# Designing a minibinder for ribosomal protein uL10

The target is large ribosomal subunit protein uL10 from Actinomycetota.

Target sequence: MPKKENMDAVASIKEIFEKNEGLIFTDHSGLKAQDAVAVRDKLIEAGSYLRIIKNTLALIAAREVFSDIDLKEVLTGPTSIIVAEKDIAGTAKIVKEFSRELKALNIKAGILENRLIDSSTVEKLAGLPPREVLLVQLVTAVQAPISGLVNTLSGLSRNLVMVLDAVRAKKESMTN

Starting binder: DDEAVRRIEERRDRLREQAPEDIDFIFDIAFDSRMRRLRRAQERIREGDPEAEEEAREIRQRLNLLLDIQEAINQ

Backbone model:
């Protein structure tokens, strides 16, 4: 392959890794084209997307971005990255459901909060009840502006909403 | 600095003992990630990097916010 195309691909993958968003690595072997369309459509509904990668280029990108994460073992065999921009737990649930139905798209690992997590942890995220899914969103939004916390409040019980409102008020006093 | 970091770690340990086991892994992942960044920033402070002091302050603020969230959830 031309050197420029490889550099562009590495840079594109680096941007994905640098966003510090939730990532799920999957084995897409056996995924048929018509099934891939359904998977992509469902992921878009969750605010996520899937990208097929070349392992050698992704490994180069990972080594340039992550100091403590080694993806060599994860990036073995057919690999796709699913980028969960808003909701890694909900995205993990979608991936697990497709994995069972299609017998393809098996979870290999994930990245959450710039930390490598194994497939069993990704599966724990996939199994969380709805309230705990919102907790994951809150914890991952701590680096975000206060507006992200407001978006998280809508599905919560009254007691948890009161708790989060107190935390939001404290965060506002720290910035004002 | 080192004392502020130690206070954060002690508070996390206390709150972890009180945490519901089924969600503590979420806080573990988030806390560990930020503590690693803080330790790197402190090493850069020792090397004389002026930008590292502001970075360390910001990371400590985010760690304290995570601890505030965990404390609220534990109640």
């Amino acid at each position: 392959m031309p050197k420029k195309e490889n550099m562009d691909a590495v840079a594109s993958i680096k941007e994905i890794f640098e966003k510090n968003e939730g990532l799920i690595f999957t084995d897409h072997s056996g995924l048929k084209a018509q099934d891939a369309v359904a998977v992509r459509d469902k992921l878009i509904e969750a605010g996520s997307y899937l990208r097929i990668i070349k392992n050698t280029l992704a490994l180069i990108a990972a080594r340039e971005v992550f100091s403590d994460i080694d993806l060599k073992e994860v990036l073995t065999g057919p690999t796709s990255i699913i980028v969960a921009e808003k909701d890694i737990a909900g995205t993990a649930k979608i991936v697990k459901e497709f994995s069972r139905e299609l017998k393809a798209l098996n979870i290999k690992a994930g990245i959450l909060e710039n930390r490598l997590i194994d497939s069993s942890t990704v599966e724990k995220l996939a199994g969380l009840p709805p309230r705990e899914v919102l907790l994951v969103q809150l914890v991952t939004a701590v680096q975000a502006p206060i507006s992200g916390l407001v978006n998280t409040l809508s599905g919560l019980s009254r007691n948890l909403v009161m708790v989060l409102d107190a935390v939001r008020a404290k965060k506002e006093s720290m910035t004002n | 600095d080192d004392e502020a970091v130690r206070r954060i770690e002690e508070r996390r340990d206390r709150l972890r003992e009180q945490a519901p086991e089924d969600i503590d892994f979420i806080f573990d992942i988030a806390f560990d990630s930020r503590m690693r960044r803080l330790r790197r920033a402190q090493e850069r402070i020792r090397e004389g990097d002026p930008e590292a002091e502001e970075e360390a302050r910001e990371i400590r603020q985010r760690l304290n916010l995570l601890l505030d969230i965990q404390e609220a959830i534990n109640q």

Every structure and binding outcome here is computed rather than measured.

## Candidate 1

Problem: The binder's loop residue I23 rests against target E132 and L135, while D28 in helix 2 grazes target R115. Hypothetically, would I23->M with D28->F make binding worse or better?

Solution: Far worse, by prediction. The model finds no reliable binding arrangement. Losing a branched side chain at 23 or an acid near R115 could matter, but the effects cannot be separated. The starting design remains the running best.

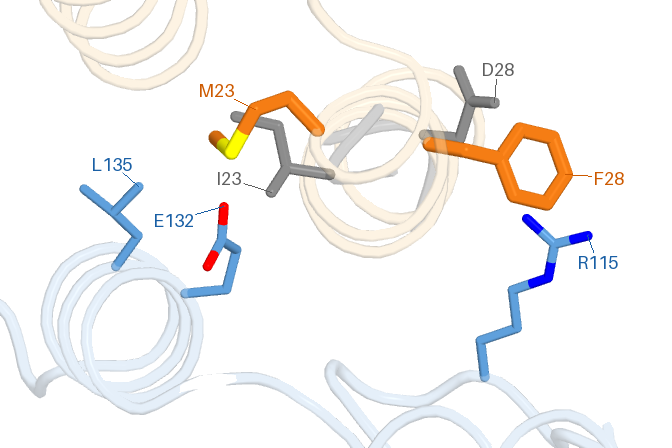
I23->M and D28->F near target R115, E132 and L135, with old side chains gray, new ones orange and target residues blue. Dashes in these pictures mark polar contacts in a single prediction; the text counts only contacts that most of the models share.

## Candidate 2

Problem: Binder I29, in helix 2, lies against target L112, E113, R115 and I117. Does I29->F, together with I23->K beside target E132 and L135, leave predicted binding unchanged?

Solution: No, it drops sharply, and the pair is discarded. The binder's placement becomes uncertain. Lysine may suit the nonpolar L135 poorly, or the ring at 29 may crowd its site.

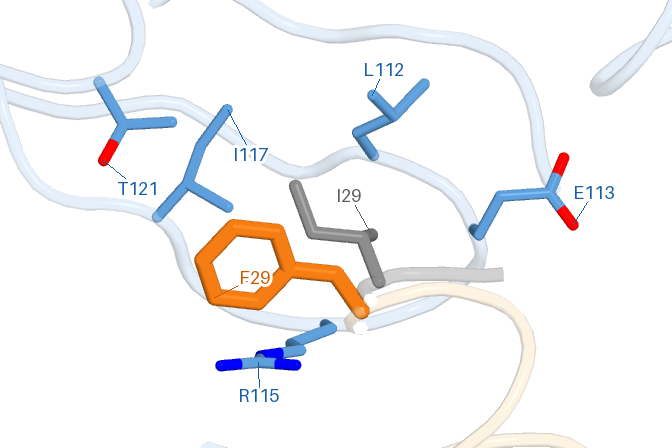
I29->F, overlaid on the earlier design's pose, with target L112, E113, R115 and I117.

## Candidate 3

Problem: I29->S alone changes the binder side chain that meets target L112, E113, R115 and I117. What is the call: keep, cut or indifferent?

Solution: Cut; predicted binding worsens greatly, with no dependable pose. Small, polar serine probably cannot cover this partly nonpolar surface. Together with the phenylalanine variant, this suggests a need for a medium-sized aliphatic side chain.

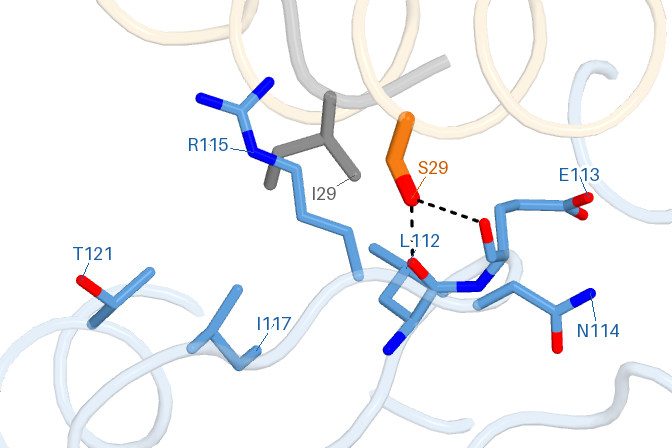
I29->S with target L112, E113, R115 and I117.

## Candidate 4

Problem: Binder D28 brushes target R115, and L65 in helix 3 touches target V142. Do D28->E and L65->I strengthen predicted binding?

Solution: No, it stays about the same, so the running best stands. E28 makes a backbone hydrogen bond to R115, and I65 still meets V142. Both replacements preserve the original chemistry, which may explain the flat result.

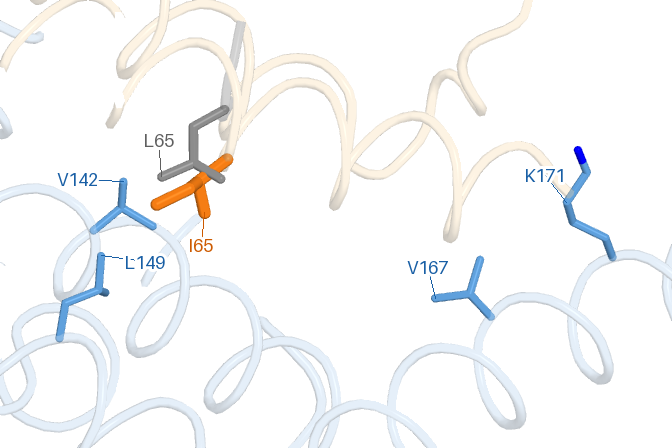
L65->I with target V142, L149, V167 and K171.

## Candidate 5

Problem: Binder F27 in helix 2 covers target L135 and V139, and I69 in helix 3 contacts target L138. Does the variant with F27->M and I69->Y enhance binding?

Solution: No, it reduces predicted binding and is set aside. No trustworthy pose emerges. This hydrophobic face of the target may miss the ring at 27 or accommodate a bulky, hydroxyl-bearing tyrosine poorly.

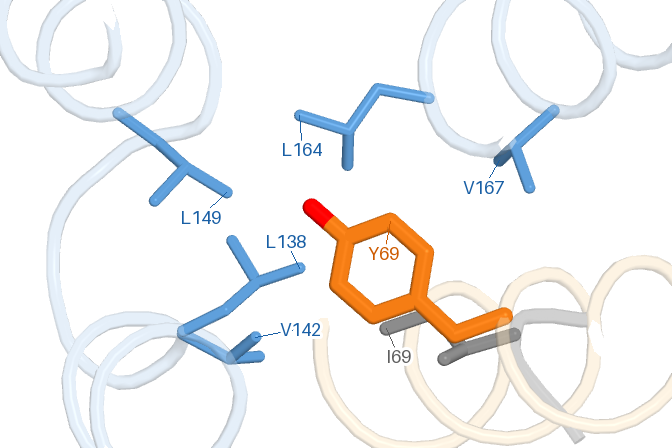
I69->Y with target L138, V142, L149, L164 and V167.

## Candidate 6

Problem: Binder L66, in helix 3, leans on target V142. Could L66->V weaken the interaction?

Solution: Unlikely; it is predicted to stay similar, and L66 is retained. V66 has no consistent target contact. Binder A30 and I69 pick up target V139, while I26 loses it and A30 leaves target E113. Neighbors apparently compensate for the shorter side chain.

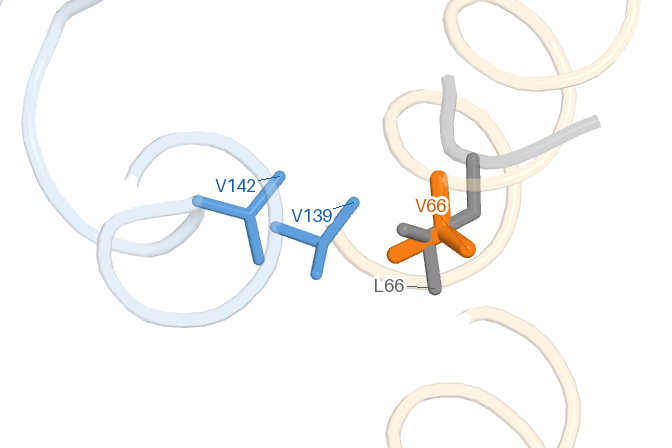
L66->V with target V139 and V142.

## Candidate 7

Problem: Binder R37 in helix 2 skims target Q143, and I73 in helix 3 sits against target L135. Hypothetically, would R37->K with I73->A make binding worse or better?

Solution: Better, in the prediction, and this becomes the running best. A73 keeps the L135 contact and adds a backbone hydrogen bond to target R131. K37 has no lasting contact, and binder R62 stops packing against target V142. Alanine may let the helix end approach more closely, although the credit belongs to the pair.

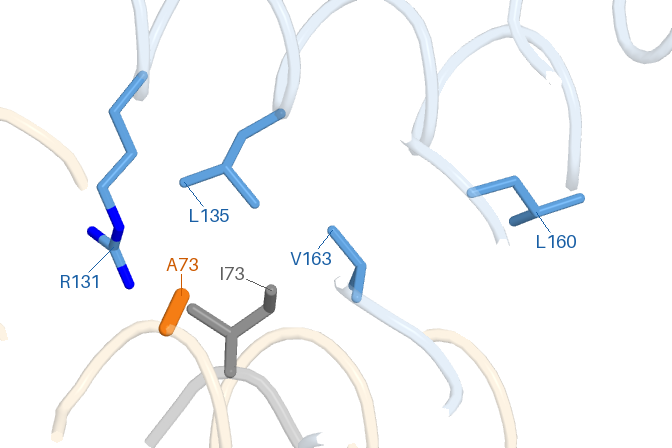
I73->A with target R131, L135, L160 and V163.

## Candidate 8

Problem: Binder S33 in helix 2 touches target E113 and hydrogen-bonds to its backbone. R62 in helix 3 hydrogen-bonds to the backbone of target V142. Do S33->M and R62->L leave binding unchanged?

Solution: No, predicted binding goes down, and neither is kept. The pose is unresolved. Neither new side chain can donate a hydrogen bond, so losing these polar anchors is a plausible cause.

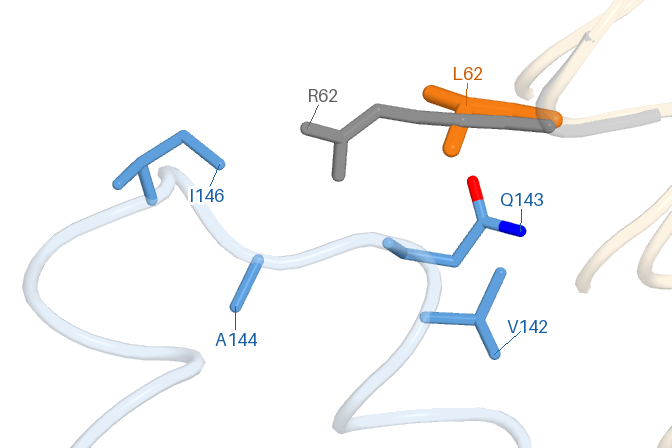
R62->L, overlaid on the earlier design's pose, with target V142, Q143, A144 and I146.

## Candidate 9

Problem: Binder F25 in helix 2 spans target T121, K124, L125 and L128, while A73 meets target R131 and L135. Keep, cut or indifferent on F25->L with A73->L?

Solution: Cut; computed binding is much worse, and the model cannot place the binder reliably. Leucine may be too small for the broad patch at 25, too large at 73, or both.

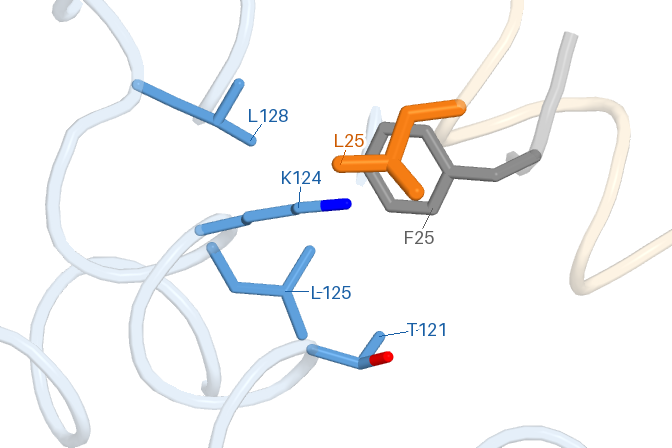
F25->L with target T121, K124, L125 and L128.

## Candidate 10

Problem: The same binder positions change, F25 on the patch around target L125 and A73 beside target R131 and L135. Do F25->W and A73->L strengthen binding?

Solution: No, predicted binding gets weaker, and the running best holds. W25 preserves the phenylalanine's contacts. L73 touches L135 but loses the R131 hydrogen bond, and binder L66 gains target V142. This candidate differs from the previous one only at 25, so the milder loss suggests that an aromatic ring suits that patch better than leucine.

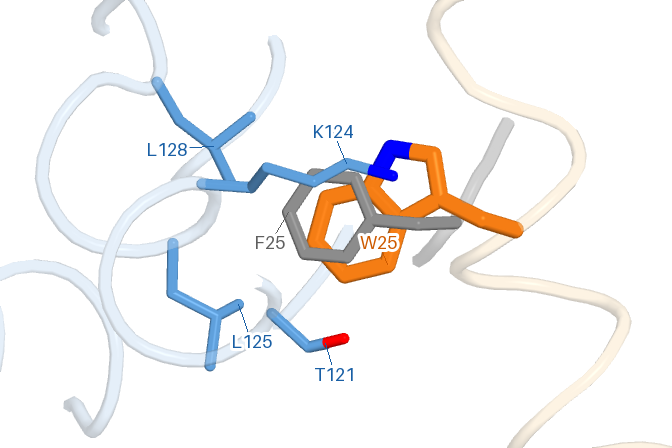
F25->W with target T121, K124, L125 and L128.

## Candidate 11

Problem: Binder R60 in helix 3 has no regular target partner, whereas A73 engages target R131 and L135. Does combining R60->Q with A73->I enhance binding?

Solution: No, binding is expected to fall, so A73 stays. Q60 also finds no partner. I73 retains L135, but its backbone hydrogen bond goes to target K171 instead of R131. Every larger residue tried here accompanies weaker predictions, which points toward a small side chain, though none is tested alone.

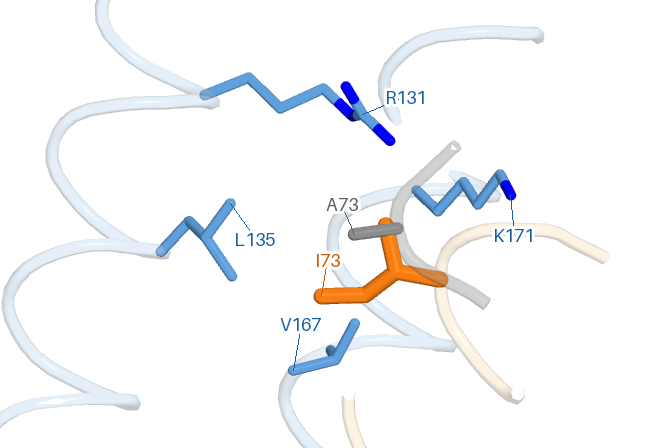
A73->I with target R131, L135, V167 and K171.

## Candidate 12

Problem: The binder's loop residue D22 lightly touches target L128, and its D68 in helix 3 contacts target V167. Could D22->L with D68->E weaken the interaction?

Solution: Yes, the prediction is weaker, and both are dropped. E68 keeps V167 and forms a salt bridge with target K170. L22 takes over target K124, L125 and L128, which binder F25 abandons while gaining target I117. The leucine seems to displace a useful ring, so new contacts need not mean a net gain.

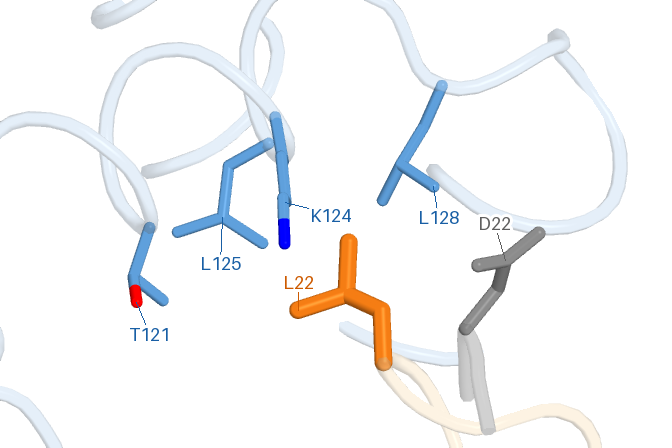
D22->L, with the old binder overlaid on the new pose, beside target T121, K124, L125 and L128.

## Candidate 13

Problem: Binder F27 rests on target V139, and E71 in helix 3 just reaches target K170. Hypothetically, would F27->L with E71->Q make binding worse or better?

Solution: Worse, as modelled, with no well-defined pose, and the pair is rejected. As with methionine, removing the ring at 27 may cost hydrophobic coverage. Losing the charge near K170 could also contribute.

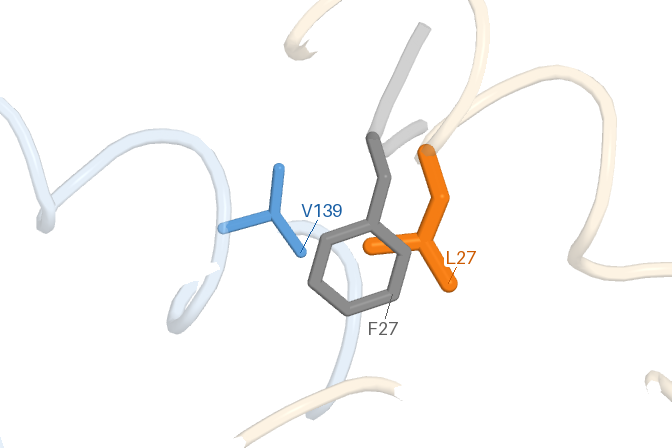
F27->L with target V139.

## Candidate 14

Problem: Binder I26, in helix 2, presses against target V136 and V139. Does I26->V leave binding unchanged?

Solution: No, predicted binding rises substantially, giving a new running best. V26 keeps only V136. Binder R34 gains a hydrogen bond to the backbone of target V139, and target L128 passes from binder F25 to I23. Removing one methyl group probably lets the helix settle into a better fit.

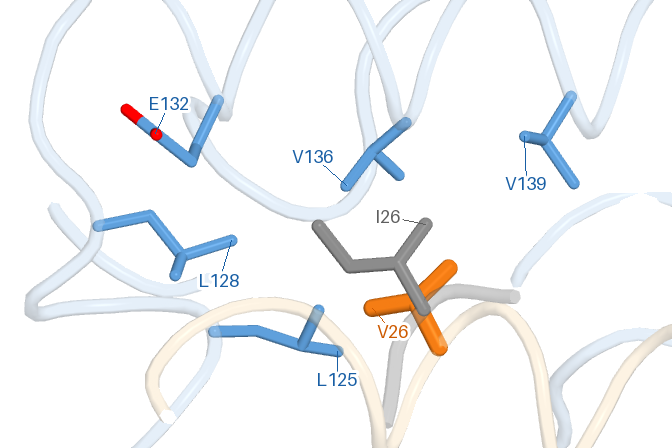
I26->V with target L125, L128, E132, V136 and V139.

## Candidate 15

Problem: Binder E10 in helix 1 makes no sustained target contact, and L65 touches target V142. What is the call on E10->R with L65->A: keep, cut or indifferent?

Solution: Keep; predicted binding improves, and both join the running best. A65 still reaches V142, binder I69 gains target V139, and R10 has no stable partner. Since isoleucine at 65 brings little change, reduced bulk may be what helps, but an indirect effect of the charge reversal remains possible.

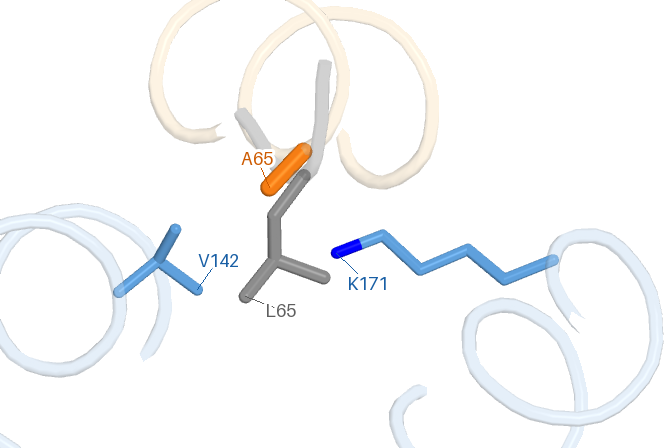
L65->A with target V142 and K171.

## Candidate 16

Problem: Binder I23 contacts target E132 and L135, while E47 in helix 2 has no persistent target contact. Do I23->A and E47->R strengthen binding?

Solution: No, predicted binding gets far weaker, and neither is adopted. A23 keeps E132 but loses L135, and R47 remains unengaged. Binder R34 loses its bond to target V139, and I69 loses target V139 and V142. Binder V26 reaches V139 and R62 bonds to the V142 backbone, evidently without compensating. Isoleucine's shape at 23 may help seat the whole interface.

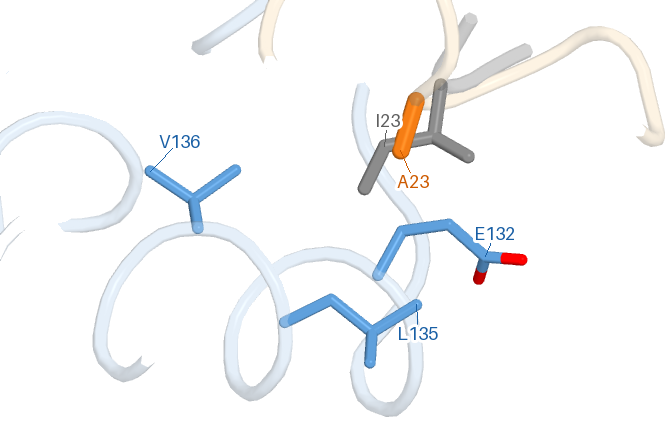
I23->A with target E132, L135 and V136.

## Candidate 17

Problem: Binder A30 in helix 2 sits against target E113, and I23 against target E132 and L135. Does the variant with I23->W and A30->H enhance binding?

Solution: No, it greatly reduces predicted binding, leaving the running best in place. W23 keeps both partners and H30 adds target V139, but the binder shifts. Its F27 and R34 lose their V139 interactions, S33 trades its E113 backbone bond for another bond to that residue, and R62 bonds to the target V142 backbone. The added bulk probably disturbs a close fit, though either replacement could be responsible.

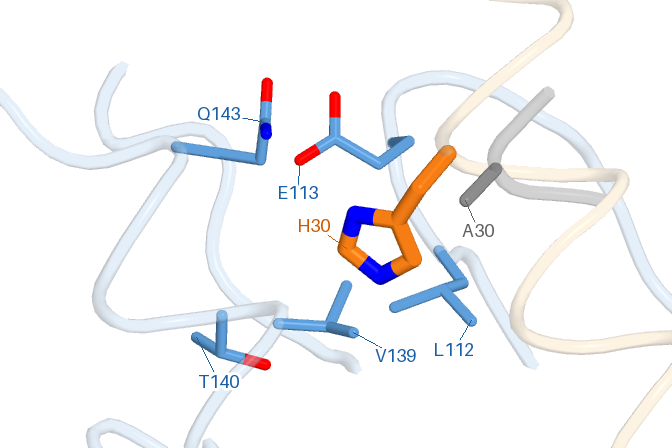
A30->H with target L112, E113, V139, T140 and Q143.

## Candidate 18

Problem: Binder V26 touches target V136. Could V26->I weaken the interaction?

Solution: Yes, the predicted loss is large, so V26 stays. I26 regains target V139, while binder R34 loses its bond to that backbone and I69 loses target V139 and V142. Other gains do not make up for this: binder D28 forms a salt bridge with target R115, I29 meets target I117, and L66 meets target V142. This lone reversal supports the inference that the extra methyl group obstructs the fit.

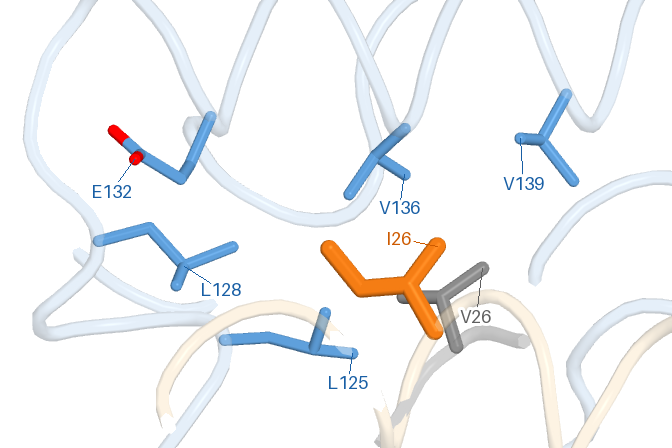
V26->I with target L125, L128, E132, V136 and V139.

## What this target wants

The best design overall is candidate 15, carrying E10->R, I26->V, R37->K, L65->A and I73->A. It has a confidently modelled interface and is predicted to bind far better than the start.

Final binder: DDEAVRRIERRRDRLREQAPEDIDFVFDIAFDSRMRKLRRAQERIREGDPEAEEEAREIRQRLNALLDIQEAANQ

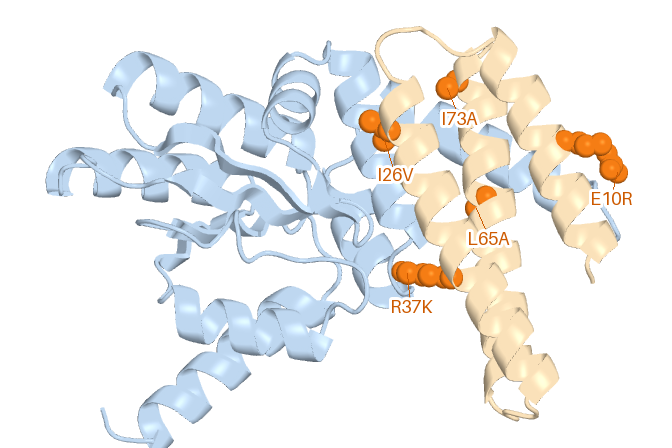
The final complex, with the target pale blue, the binder pale orange and side chains that differ from the start as orange spheres.

The predictions favor closely fitted hydrophobic side chains on the binder: I23 against target E132 and L135, aromatic F25 across target T121, K124 and L125, and F27 on target V139. Binder I29 covers target L112, E113 and R115, and I69 covers target L138, V139 and V142.

Between these, they favor small residues. The clearest case is binder V26 against target V136. Paired replacements also support alanine at 30, 65 and 73, facing target E113, V142 and L135 respectively.

Polar contacts complete the modelled interface. Binder D32, R34 and R40 form salt bridges with target R115, E113 and D68, and binder S33, R34 and R62 hydrogen-bond to the target backbone.

The predictions argue most directly against isoleucine at 26 and serine at 29. With less certainty, they discourage replacing I23, removing the rings at 25 and 27, enlarging 30 or 73, making 33 and 62 nonpolar, or adding a hydrophobic residue at 22 that competes with F25.